The target was a DUF4403 family protein from Seongchinamella.

Target sequence: MALLAGLCLTGAVYAAFTTTVPVSEQLAGDVAVSSFPVAVAVDEFKLLLTEPQVMFLDAERIGLGVRLQAYDHRPAEGIAVSETGRAMLSGRVAWDAGSREVVLHEPLLEQLVFDRENSVTRQFSGLLQAEWSQRVSKPIRSQLPPHPYLQPFRGNIADIRYDGRHISLVLVY

Starting nanobody, numbered sequentially rather than by an antibody scheme: QVQLVESGGGLVQAEGSLRLSCLVSGDISNVNAIGWYRQAPGKQREFVARIHKWDFIIYADSVRGRFTISKDNSKKTLYLQMGSLQPEDTAVYYCRLRSDDEYWGQGTQVTVSS

Folding the sequences together gives this model.
């Protein structure tokens, strides 16, 4: 108890155990690739999400852009429908130290654009937007992607900060 | 190597319009984003607008609805159409391209008189 209290009270020891690692927009995107493809069910349709991009939108919000494929396989009808496009989500990035998850607070669907404009893609867009509105701003959570860049310090991440120009991983040893 | 050359700046009255161009030369095979930034006297350089891969377009809140970014890939040119200009838009406007590396142009001056 006394040794632990002594270590906690010495500023020099504390400073030696804390450091930060900057993560650029491109590096964040490269790390995100490790979590894709992602398959999501939406009503009677399925989405396949690929090719993530991380975008620093402003001082508070980060964007995640993806390619998407929406498809519907209805056995009774025997017709497969598939359309491609892109979507961008945004939110306020944070770290949940307890669950060790990256959290995107106040998520917004910023853009949803299909490559073709027809009655099918209008239906997919309507269903996706309706599904999104039912989230009631529920935060999006994800484990850190399994990526070699993160591996040397993965267990030491105590916080993730974002200031509009950089993501910073706060490490404590 | 990439070079960026901005043009189209000048003096314009408040509520006026101006169109900036950025000519891109060199190897652009792996462009992640291209856009506009600006720096007013005595202030830090700030983001204005940019286009990412798959044509995701992002605007700063201060210009949303007034400025339009676009590109013409055949002419290797990025554009910024600026409308409803205000004196606060006075700045040097810079073109920025990000690929494996980051490239900046030398800037073009925009001055909005009241």
């Amino acid at each position: 108890m006394a040794l632990l209290a002594g270590l906690c009270l010495t500023g020099a020891v504390y400073a030696a155990f804390t450091t930060t690692v900057p993560v650029s927009e491109q590096l964040a995107g490269d790390v995100a690739v490790s979590s894709f493809p992602v398959a999501v069910a939406v009503d009677e349709f399925k989405l396949l999400l690929t090719e993530p991009q991380v975008m620093f939108l402003d001082a508070e919000r980060i964007g995640l852009g993806v390619r998407l494929q929406a498809y519907d396989h209805r056995p009774a009808e025997g017709i497969a429908v598939s359309e491609t496009g892109r979507a961008m989500l945004s939110g306020r990035v944070a770290w949940d130290a307890g669950s060790r998850e990256v959290v995107l607070h106040e998520p917004l669907l910023e853009q949803l654009v299909f490559d073709r404009e027809n009655s099918v893609t209008r239906q997919f867009s309507g269903l996706l937007q309706a599904e999104w509105s039912q989230r009631v701003s529920k935060p999006i959570r994800s484990q850190l992607p399994p990526h070699p860049y993160l591996q040397p310090f993965r267990g030491n991440i105590a916080d993730i900060r974002y200031d509009g120009r950089h993501i910073s991983l706060v490490l404590v040893y | 190597q990439v070079q960026l050359v901005e043009s189209g700046g000048g003096l314009v009255q408040a509520e006026g319009s101006l169109r900036l161009s950025c000519l891109v030369s060199g190897d652009i095979s792996n462009v992640n984003a291209i856009g506009w930034y600006r720096q007013a006297p005595g202030k830090q350089r700030e983001f204005v607008a940019r286009i990412h891969k798959w044509d995701f377009i992002i605007y700063a809140d201060s210009v949303r609805g007034r400025f339009t970014i676009s590109k013409d890939n055949s002419k290797k040119t990025l554009y910024l159409q600026m409308g409803s200009l205000q004196p606060e838009d006075t700045a040097v406007y810079y073109c920025r391209l990000r690929s494996d590396d980051e490239y900046w142009g030398q800037g073009t001056q925009v001055t909005v008189s009241s």

All structures and outcomes described here were predicted by computation, not measured.

## Mutant 1: K53S

K53S, in the binder's CDR2, came out behind the starting design in the prediction. K53 had made a backbone hydrogen bond with target Q53. Serine could in principle do the same, yet the mutant could not be placed reliably on the target, so that bond alone did not explain the loss. The starting design remained the incumbent.

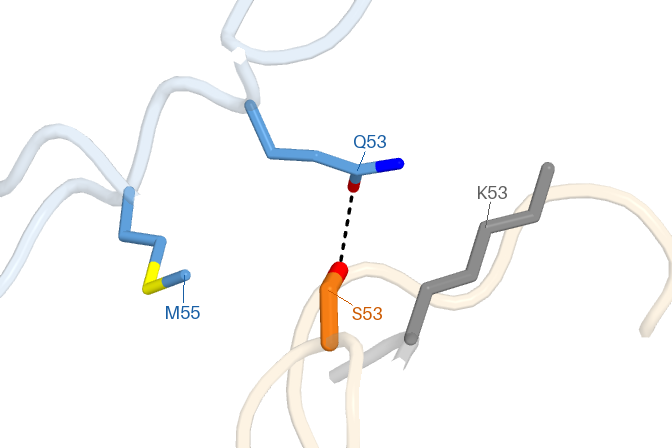
K53S beside target Q53 and M55, with the old side chain gray, the new one orange and target residues blue. Dashes in these pictures mark polar contacts in a single prediction; some don't hold up in repeat predictions, and the text doesn't count them.

## Mutant 2: H52Q+K53M+W54E

With H52Q+K53M+W54E, the modelled interface deteriorated sharply, and no dependable binding geometry emerged. Binder H52 had rested against target M55, while binder W54 lay against target E51 and R67. Removing both rings and putting a negative charge near E51 may have contributed, but these effects could not be separated from that of K53M.

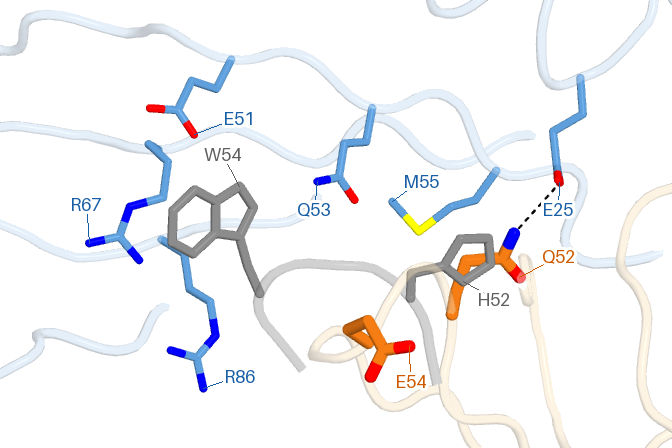
H52Q and W54E among target E25, E51, Q53, M55, R67 and R86.

## Mutant 3: R98A

R98A, in CDR3, was expected to enhance affinity and became the incumbent. The arginine had formed a salt bridge with target E25, whereas alanine made no lasting contact. An unfavorable approach between binder D61 and target D58 also disappeared. Relief of that repulsion may have outweighed the lost bridge, especially as binder R50 still paired with E25.

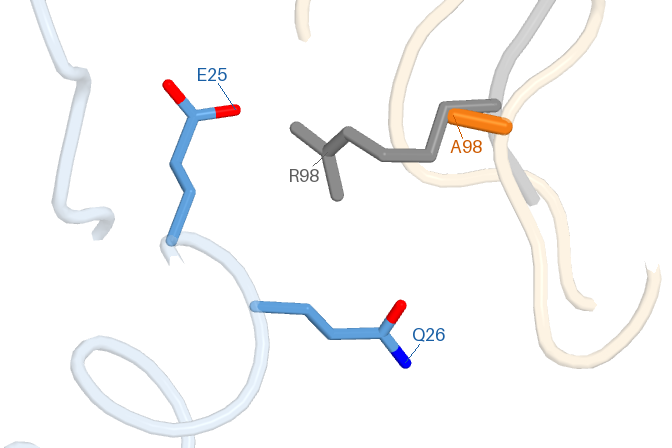
R98A near target E25 and Q26.

## Mutant 4: N32Y+F56W+I58M

N32Y+F56W+I58M fell far behind the incumbent in the prediction. Binder N32, in CDR1, had touched target Q26. Binder F56 had covered a patch of target strands made of M55, G65, R86, A87 and M88, and binder I58 had met target M55 and L57. The larger rings may have been hard to accommodate, but without a trustworthy model of the complex no single substitution could be blamed.

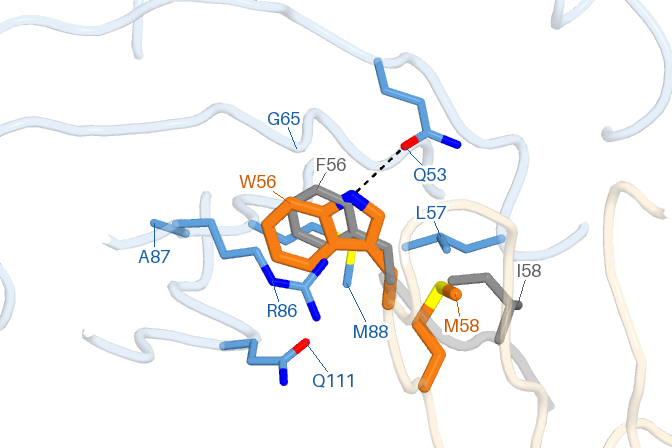
F56W and I58M with target Q53, L57, G65, R86, A87, M88 and Q111.

## Mutant 5: R50V+D55E+S99P

A large reduction in affinity was expected from R50V+D55E+S99P, whose placement was uncertain. Binder R50 had formed a salt bridge with target E25 and a hydrogen bond to the backbone of target F56, neither of which a valine side chain can supply. Binder D55 and S99 had only grazed target R86 and Q26, respectively, making R50V the likeliest cause, though it was not tested alone.

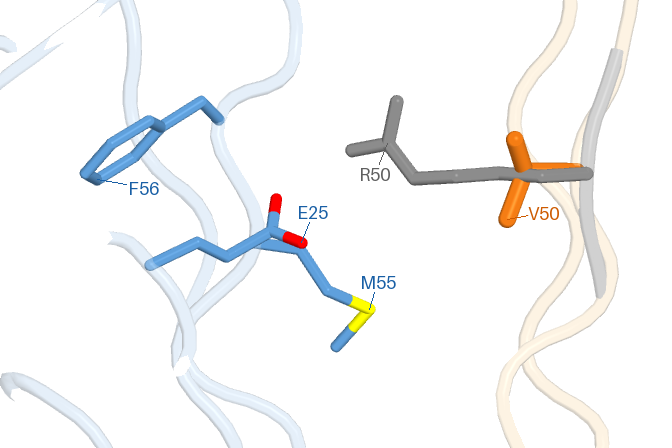
R50V laid onto the incumbent's pose, near target E25, M55 and F56.

## Mutant 6: R50Y

R50Y alone made the modelled interface deteriorate severely, leaving no convincing arrangement of the two proteins. Tyrosine can donate a hydrogen bond but lacks arginine's charge and flexibility. The result suggested that the incumbent depended on R50 reaching target E25 and the backbone of target F56.

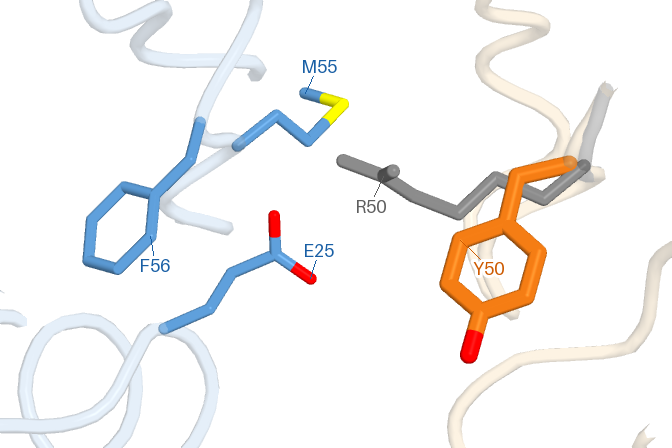
R50Y superimposed on the incumbent's pose, with target E25, M55 and F56.

## Mutant 7: N32R+R50Y+S99G

N32R+R50Y+S99G came out behind in the prediction. The binder shifted, with R32 taking over the salt bridge to target E25, Y50 settling against target M55 and L57, and G99 merely brushing target Q26. Binder A33, Y37 and F47 gained contacts, but CDR2 lost its hydrogen bonds to target Q53 and E51, and binder F56 left target M55. The new arrangement appeared to compensate only partly for the missing R50.

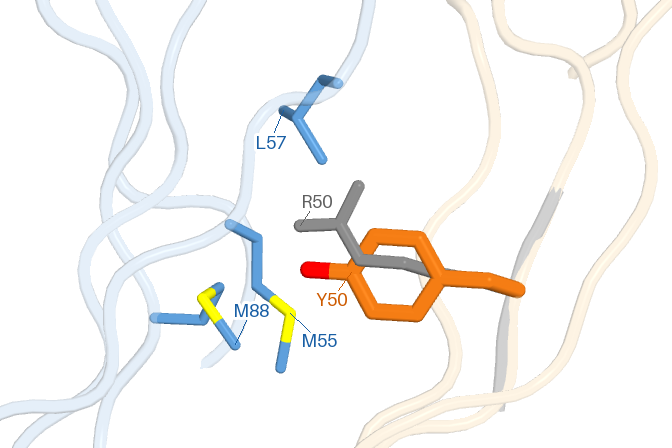
R50Y with target M55, L57 and M88, the old binder laid onto the new pose.

## Mutant 8: W54G+I58M

The modelled interface improved with W54G+I58M, and both substitutions joined R98A in the incumbent. Glycine gave up the tryptophan's contacts with target E51 but made a backbone hydrogen bond to target R67, while the backbone bond to target R86 passed to binder D55. Binder M58 touched target L57 but no longer M55.

Elsewhere, binder F56 reached target V66, and binder R50 exchanged its earlier partners for the backbone of target L57. Removing a bulky ring may have let CDR2 settle more favorably, although the methionine's share was not isolated.

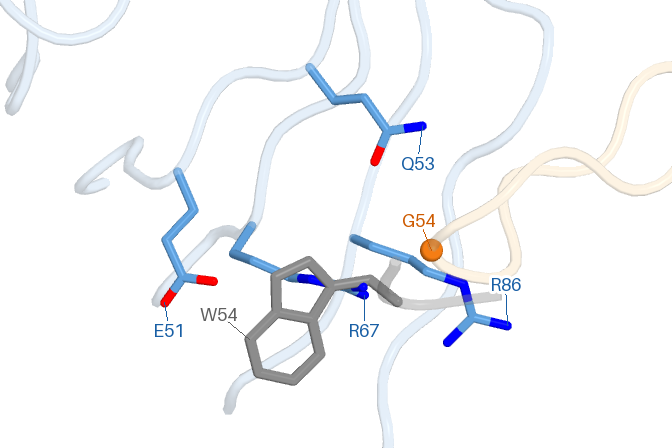
W54G amid target E51, Q53, R67 and R86.

## Mutant 9: K53S+M58I+E102D

K53S+M58I+E102D was expected to reduce affinity greatly and gave no reliable complex. Binder E102 had made no persistent contact, so suspicion fell on the other positions. K53S had already been unfavorable alone, and restoring a branched isoleucine beside target L57 may not have suited the altered loop.

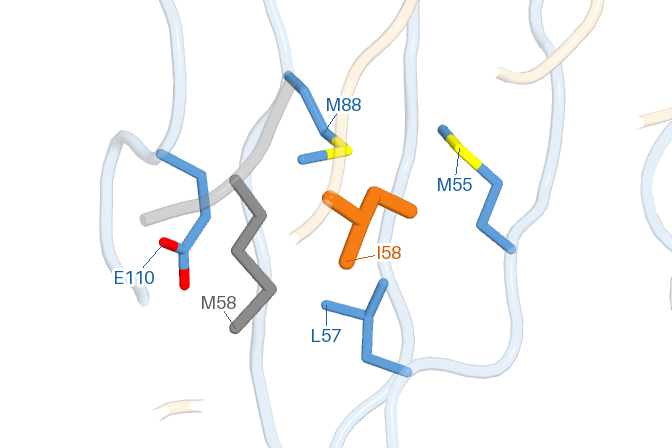
M58I beside target M55, L57, M88 and E110.

## Mutant 10: N32Y

On its own, N32Y finished far behind in the prediction. Where asparagine had only skimmed target E25, tyrosine hydrogen-bonded to it and lay against both E25 and Q26. The binder moved, regaining the salt bridge from its R50 to E25 but losing backbone hydrogen bonds with target L57, Q53 and R67. Closer contact with the target's helix apparently came at too high a cost to CDR2.

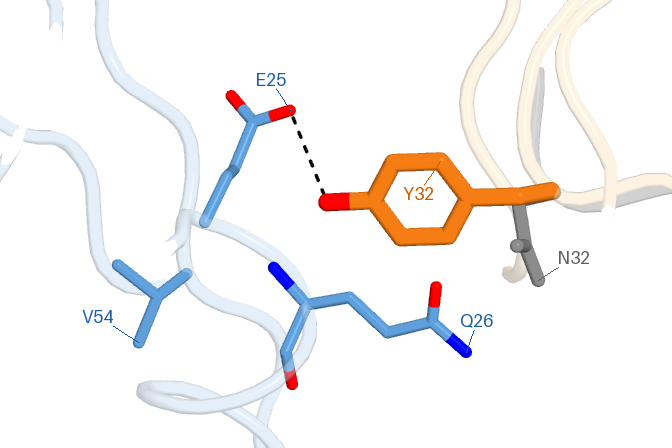
N32Y with target E25, Q26 and V54, the old binder laid onto the new pose.

## Mutant 11: G54T+F56G+I57Y

G54T+F56G+I57Y caused a steep deterioration of the modelled interface, with the binder's position unresolved. F56G removed the ring that had spread over the target patch around M55, G65 and M88, plausibly a major loss of hydrophobic contact. The other substitutions may also have disturbed the backbone bonds from binder G54 and I57 to target R67 and Q111.

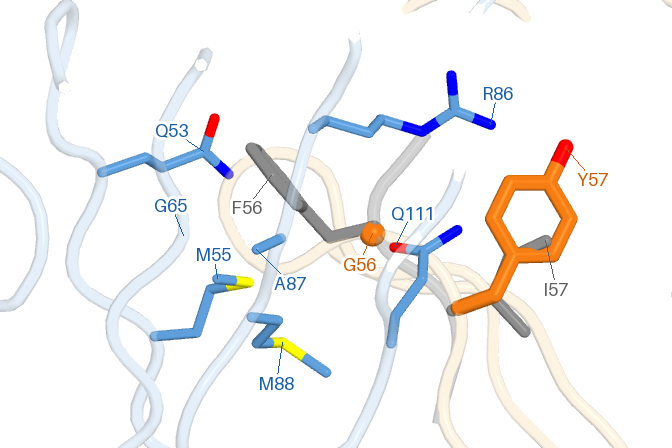
F56G and I57Y laid onto the incumbent's pose, with target Q53, M55, G65, R86, A87, M88 and Q111.

## Mutant 12: H52N

H52N was expected to reduce affinity drastically. The histidine had leaned on target M55 and L57, and with asparagine no credible docking remained. Asparagine mimics some of histidine's hydrogen bonding but offers less surface, so the ring's fit against these nonpolar side chains was probably what mattered.

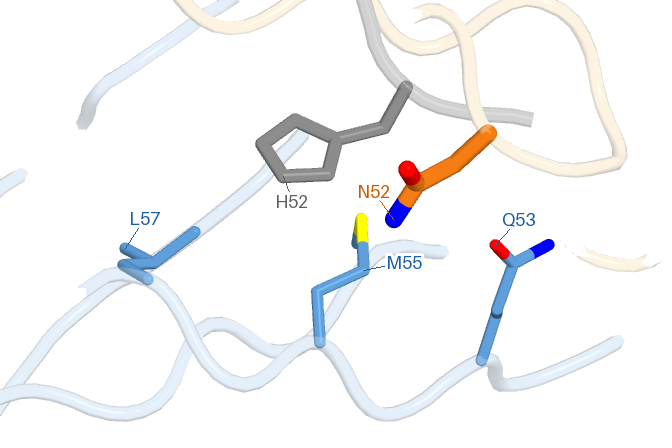
H52N next to target Q53, M55 and L57.

## Mutant 13: R50A+D55A+I57V

The prediction put R50A+D55A+I57V far behind, without settling on a binding mode. Binder R50 had hydrogen-bonded to the backbone of target L57, which alanine's side chain cannot do. Binder D55 and I57 had made backbone bonds to target R86 and Q111, so any harm from trimming them was presumably indirect, through loop shape.

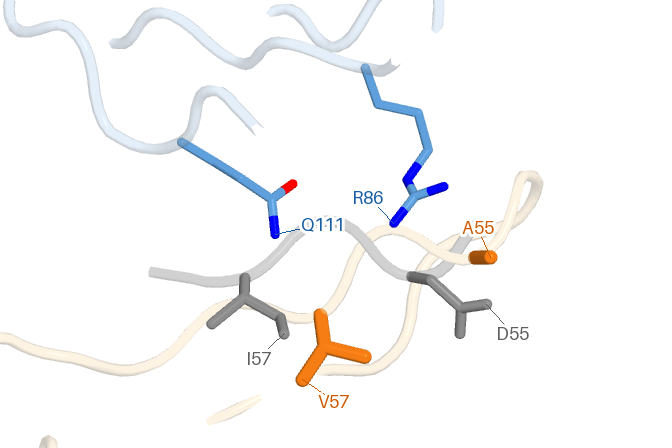
I57V and D55A with target R86 and Q111.

## Mutant 14: N32K+G54L+F56W

Under N32K+G54L+F56W, the modelled interface deteriorated greatly. Binder K32 found no stable partner, and L54 made its backbone bond to target R86 instead of R67. Binder W56 covered most of the phenylalanine's patch and hydrogen-bonded to target Q53, but binder K53 lost its own bond to that residue. Replacing glycine may have strained the loop, though the substitutions were not separated.

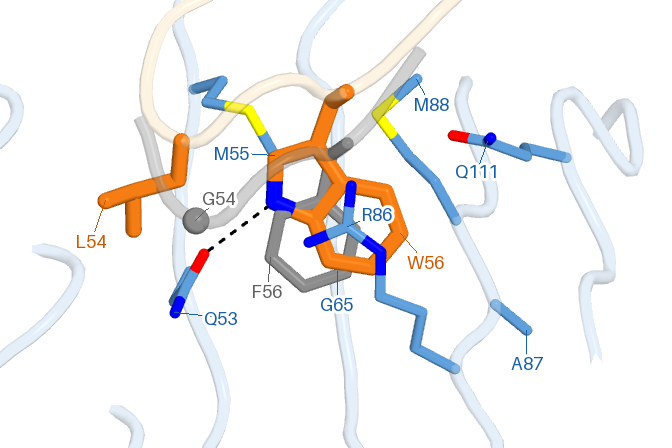
F56W and G54L with target Q53, M55, G65, R86, A87, M88 and Q111.

## Mutant 15: K53Y+D55S+F56Q

Much lower affinity was expected for K53Y+D55S+F56Q, which could not be positioned with certainty. Polar glutamine was probably a poor replacement for a ring lying against target M55 and M88. The accompanying changes may also have unsettled the binder's backbone bonds to target Q53 and R86.

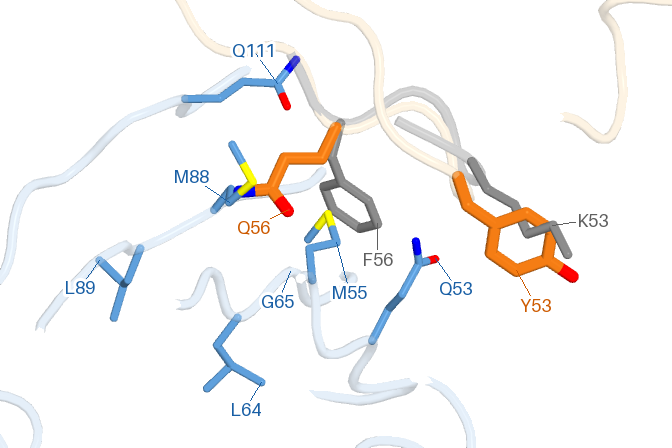
F56Q and K53Y laid onto the incumbent's pose, with target Q53, M55, L64, G65, M88, L89 and Q111.

## Mutant 16: I57K

I57K came out behind the incumbent in the prediction. Lysine preserved the backbone hydrogen bond to target Q111, but binder G54 lost its bond to target R67. Isoleucine favors an extended backbone and may have helped hold CDR2 in shape.

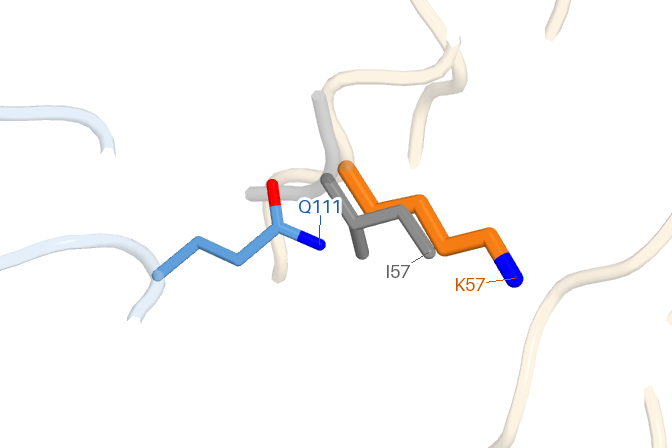
I57K beside target Q111.

## Mutant 17: N32Y+F56W+A98R

N32Y+F56W+A98R was expected to enhance affinity and became the incumbent. Binder Y32 lay against target E25 and Q26, while W56 covered the patch around target G65 and hydrogen-bonded to target Q53, this time with the bond from binder K53 intact. The restored R98 only brushed target F56.

Target D58 gained a salt bridge from binder R50 and a hydrogen bond from framework Y37. These gains may have helped offset the lost backbone bonds with target L57 and R67, and a lost salt bridge between binder R64 and target E110. N32Y and F56W had previously appeared only in losing mutants, and the slight contact of R98 did not explain why this combination differed.

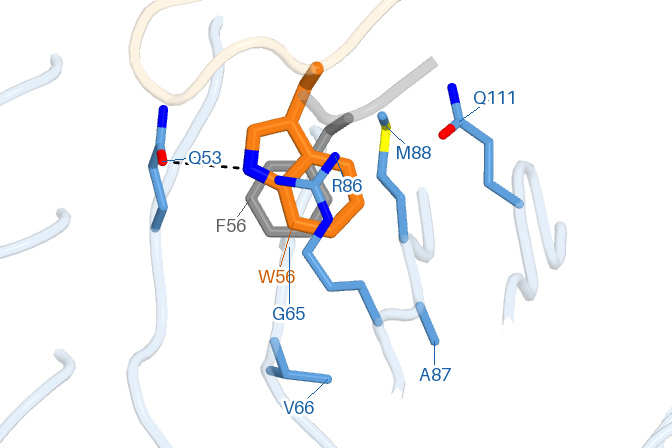
F56W among target Q53, G65, V66, R86, A87, M88 and Q111.

## The final design

Mutant 17 was the best design overall, far ahead of the start in the prediction and with a confidently modelled interface. With position 98 back to arginine, its net substitutions were N32Y+W54G+F56W+I58M.

Final sequence: QVQLVESGGGLVQAEGSLRLSCLVSGDISNVYAIGWYRQAPGKQREFVARIHKGDWIMYADSVRGRFTISKDNSKKTLYLQMGSLQPEDTAVYYCRLRSDDEYWGQGTQVTVSS

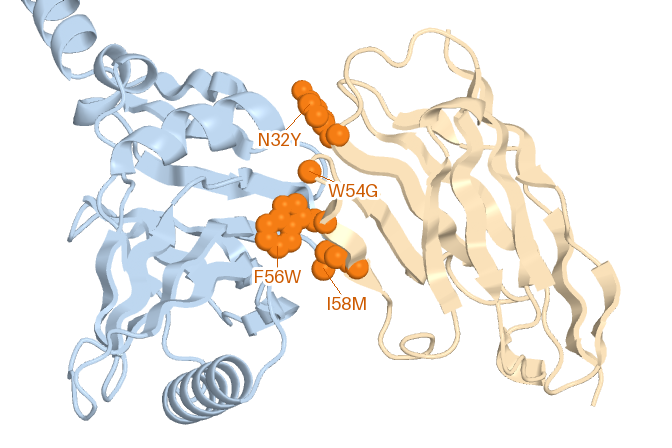
The final complex, with the target pale blue, the binder pale orange and side chains that differ from the start as orange spheres.

The predictions favored a binder whose CDR2 lay across the target's strands. An aromatic residue at binder position 56 covered target M55, G65, R86, A87 and M88, supported by histidine at 52 against target M55 and a hydrophobic side chain at 58 against target L57. Backbone hydrogen bonds joined binder positions 53, 54 and 57 to target Q53, R86 and Q111. Side chains mattered even there: lysine was preferred to serine at 53 and isoleucine to lysine at 57, while glycine at 54 did well alongside M58.

Arginine was favored at binder position 50, where it could reach an acidic side chain or the target backbone, and in the final model it shared target D58 with binder Y37 and F47. Tyrosine at 32 and tryptophan at 56 were favored only together, in a binder that also carried G54, M58 and R98. The predictions argued against replacing binder R50, removing the rings at 52 or 56, or gaining contacts on the target's helix at the expense of the backbone bond between binder K53 and target Q53.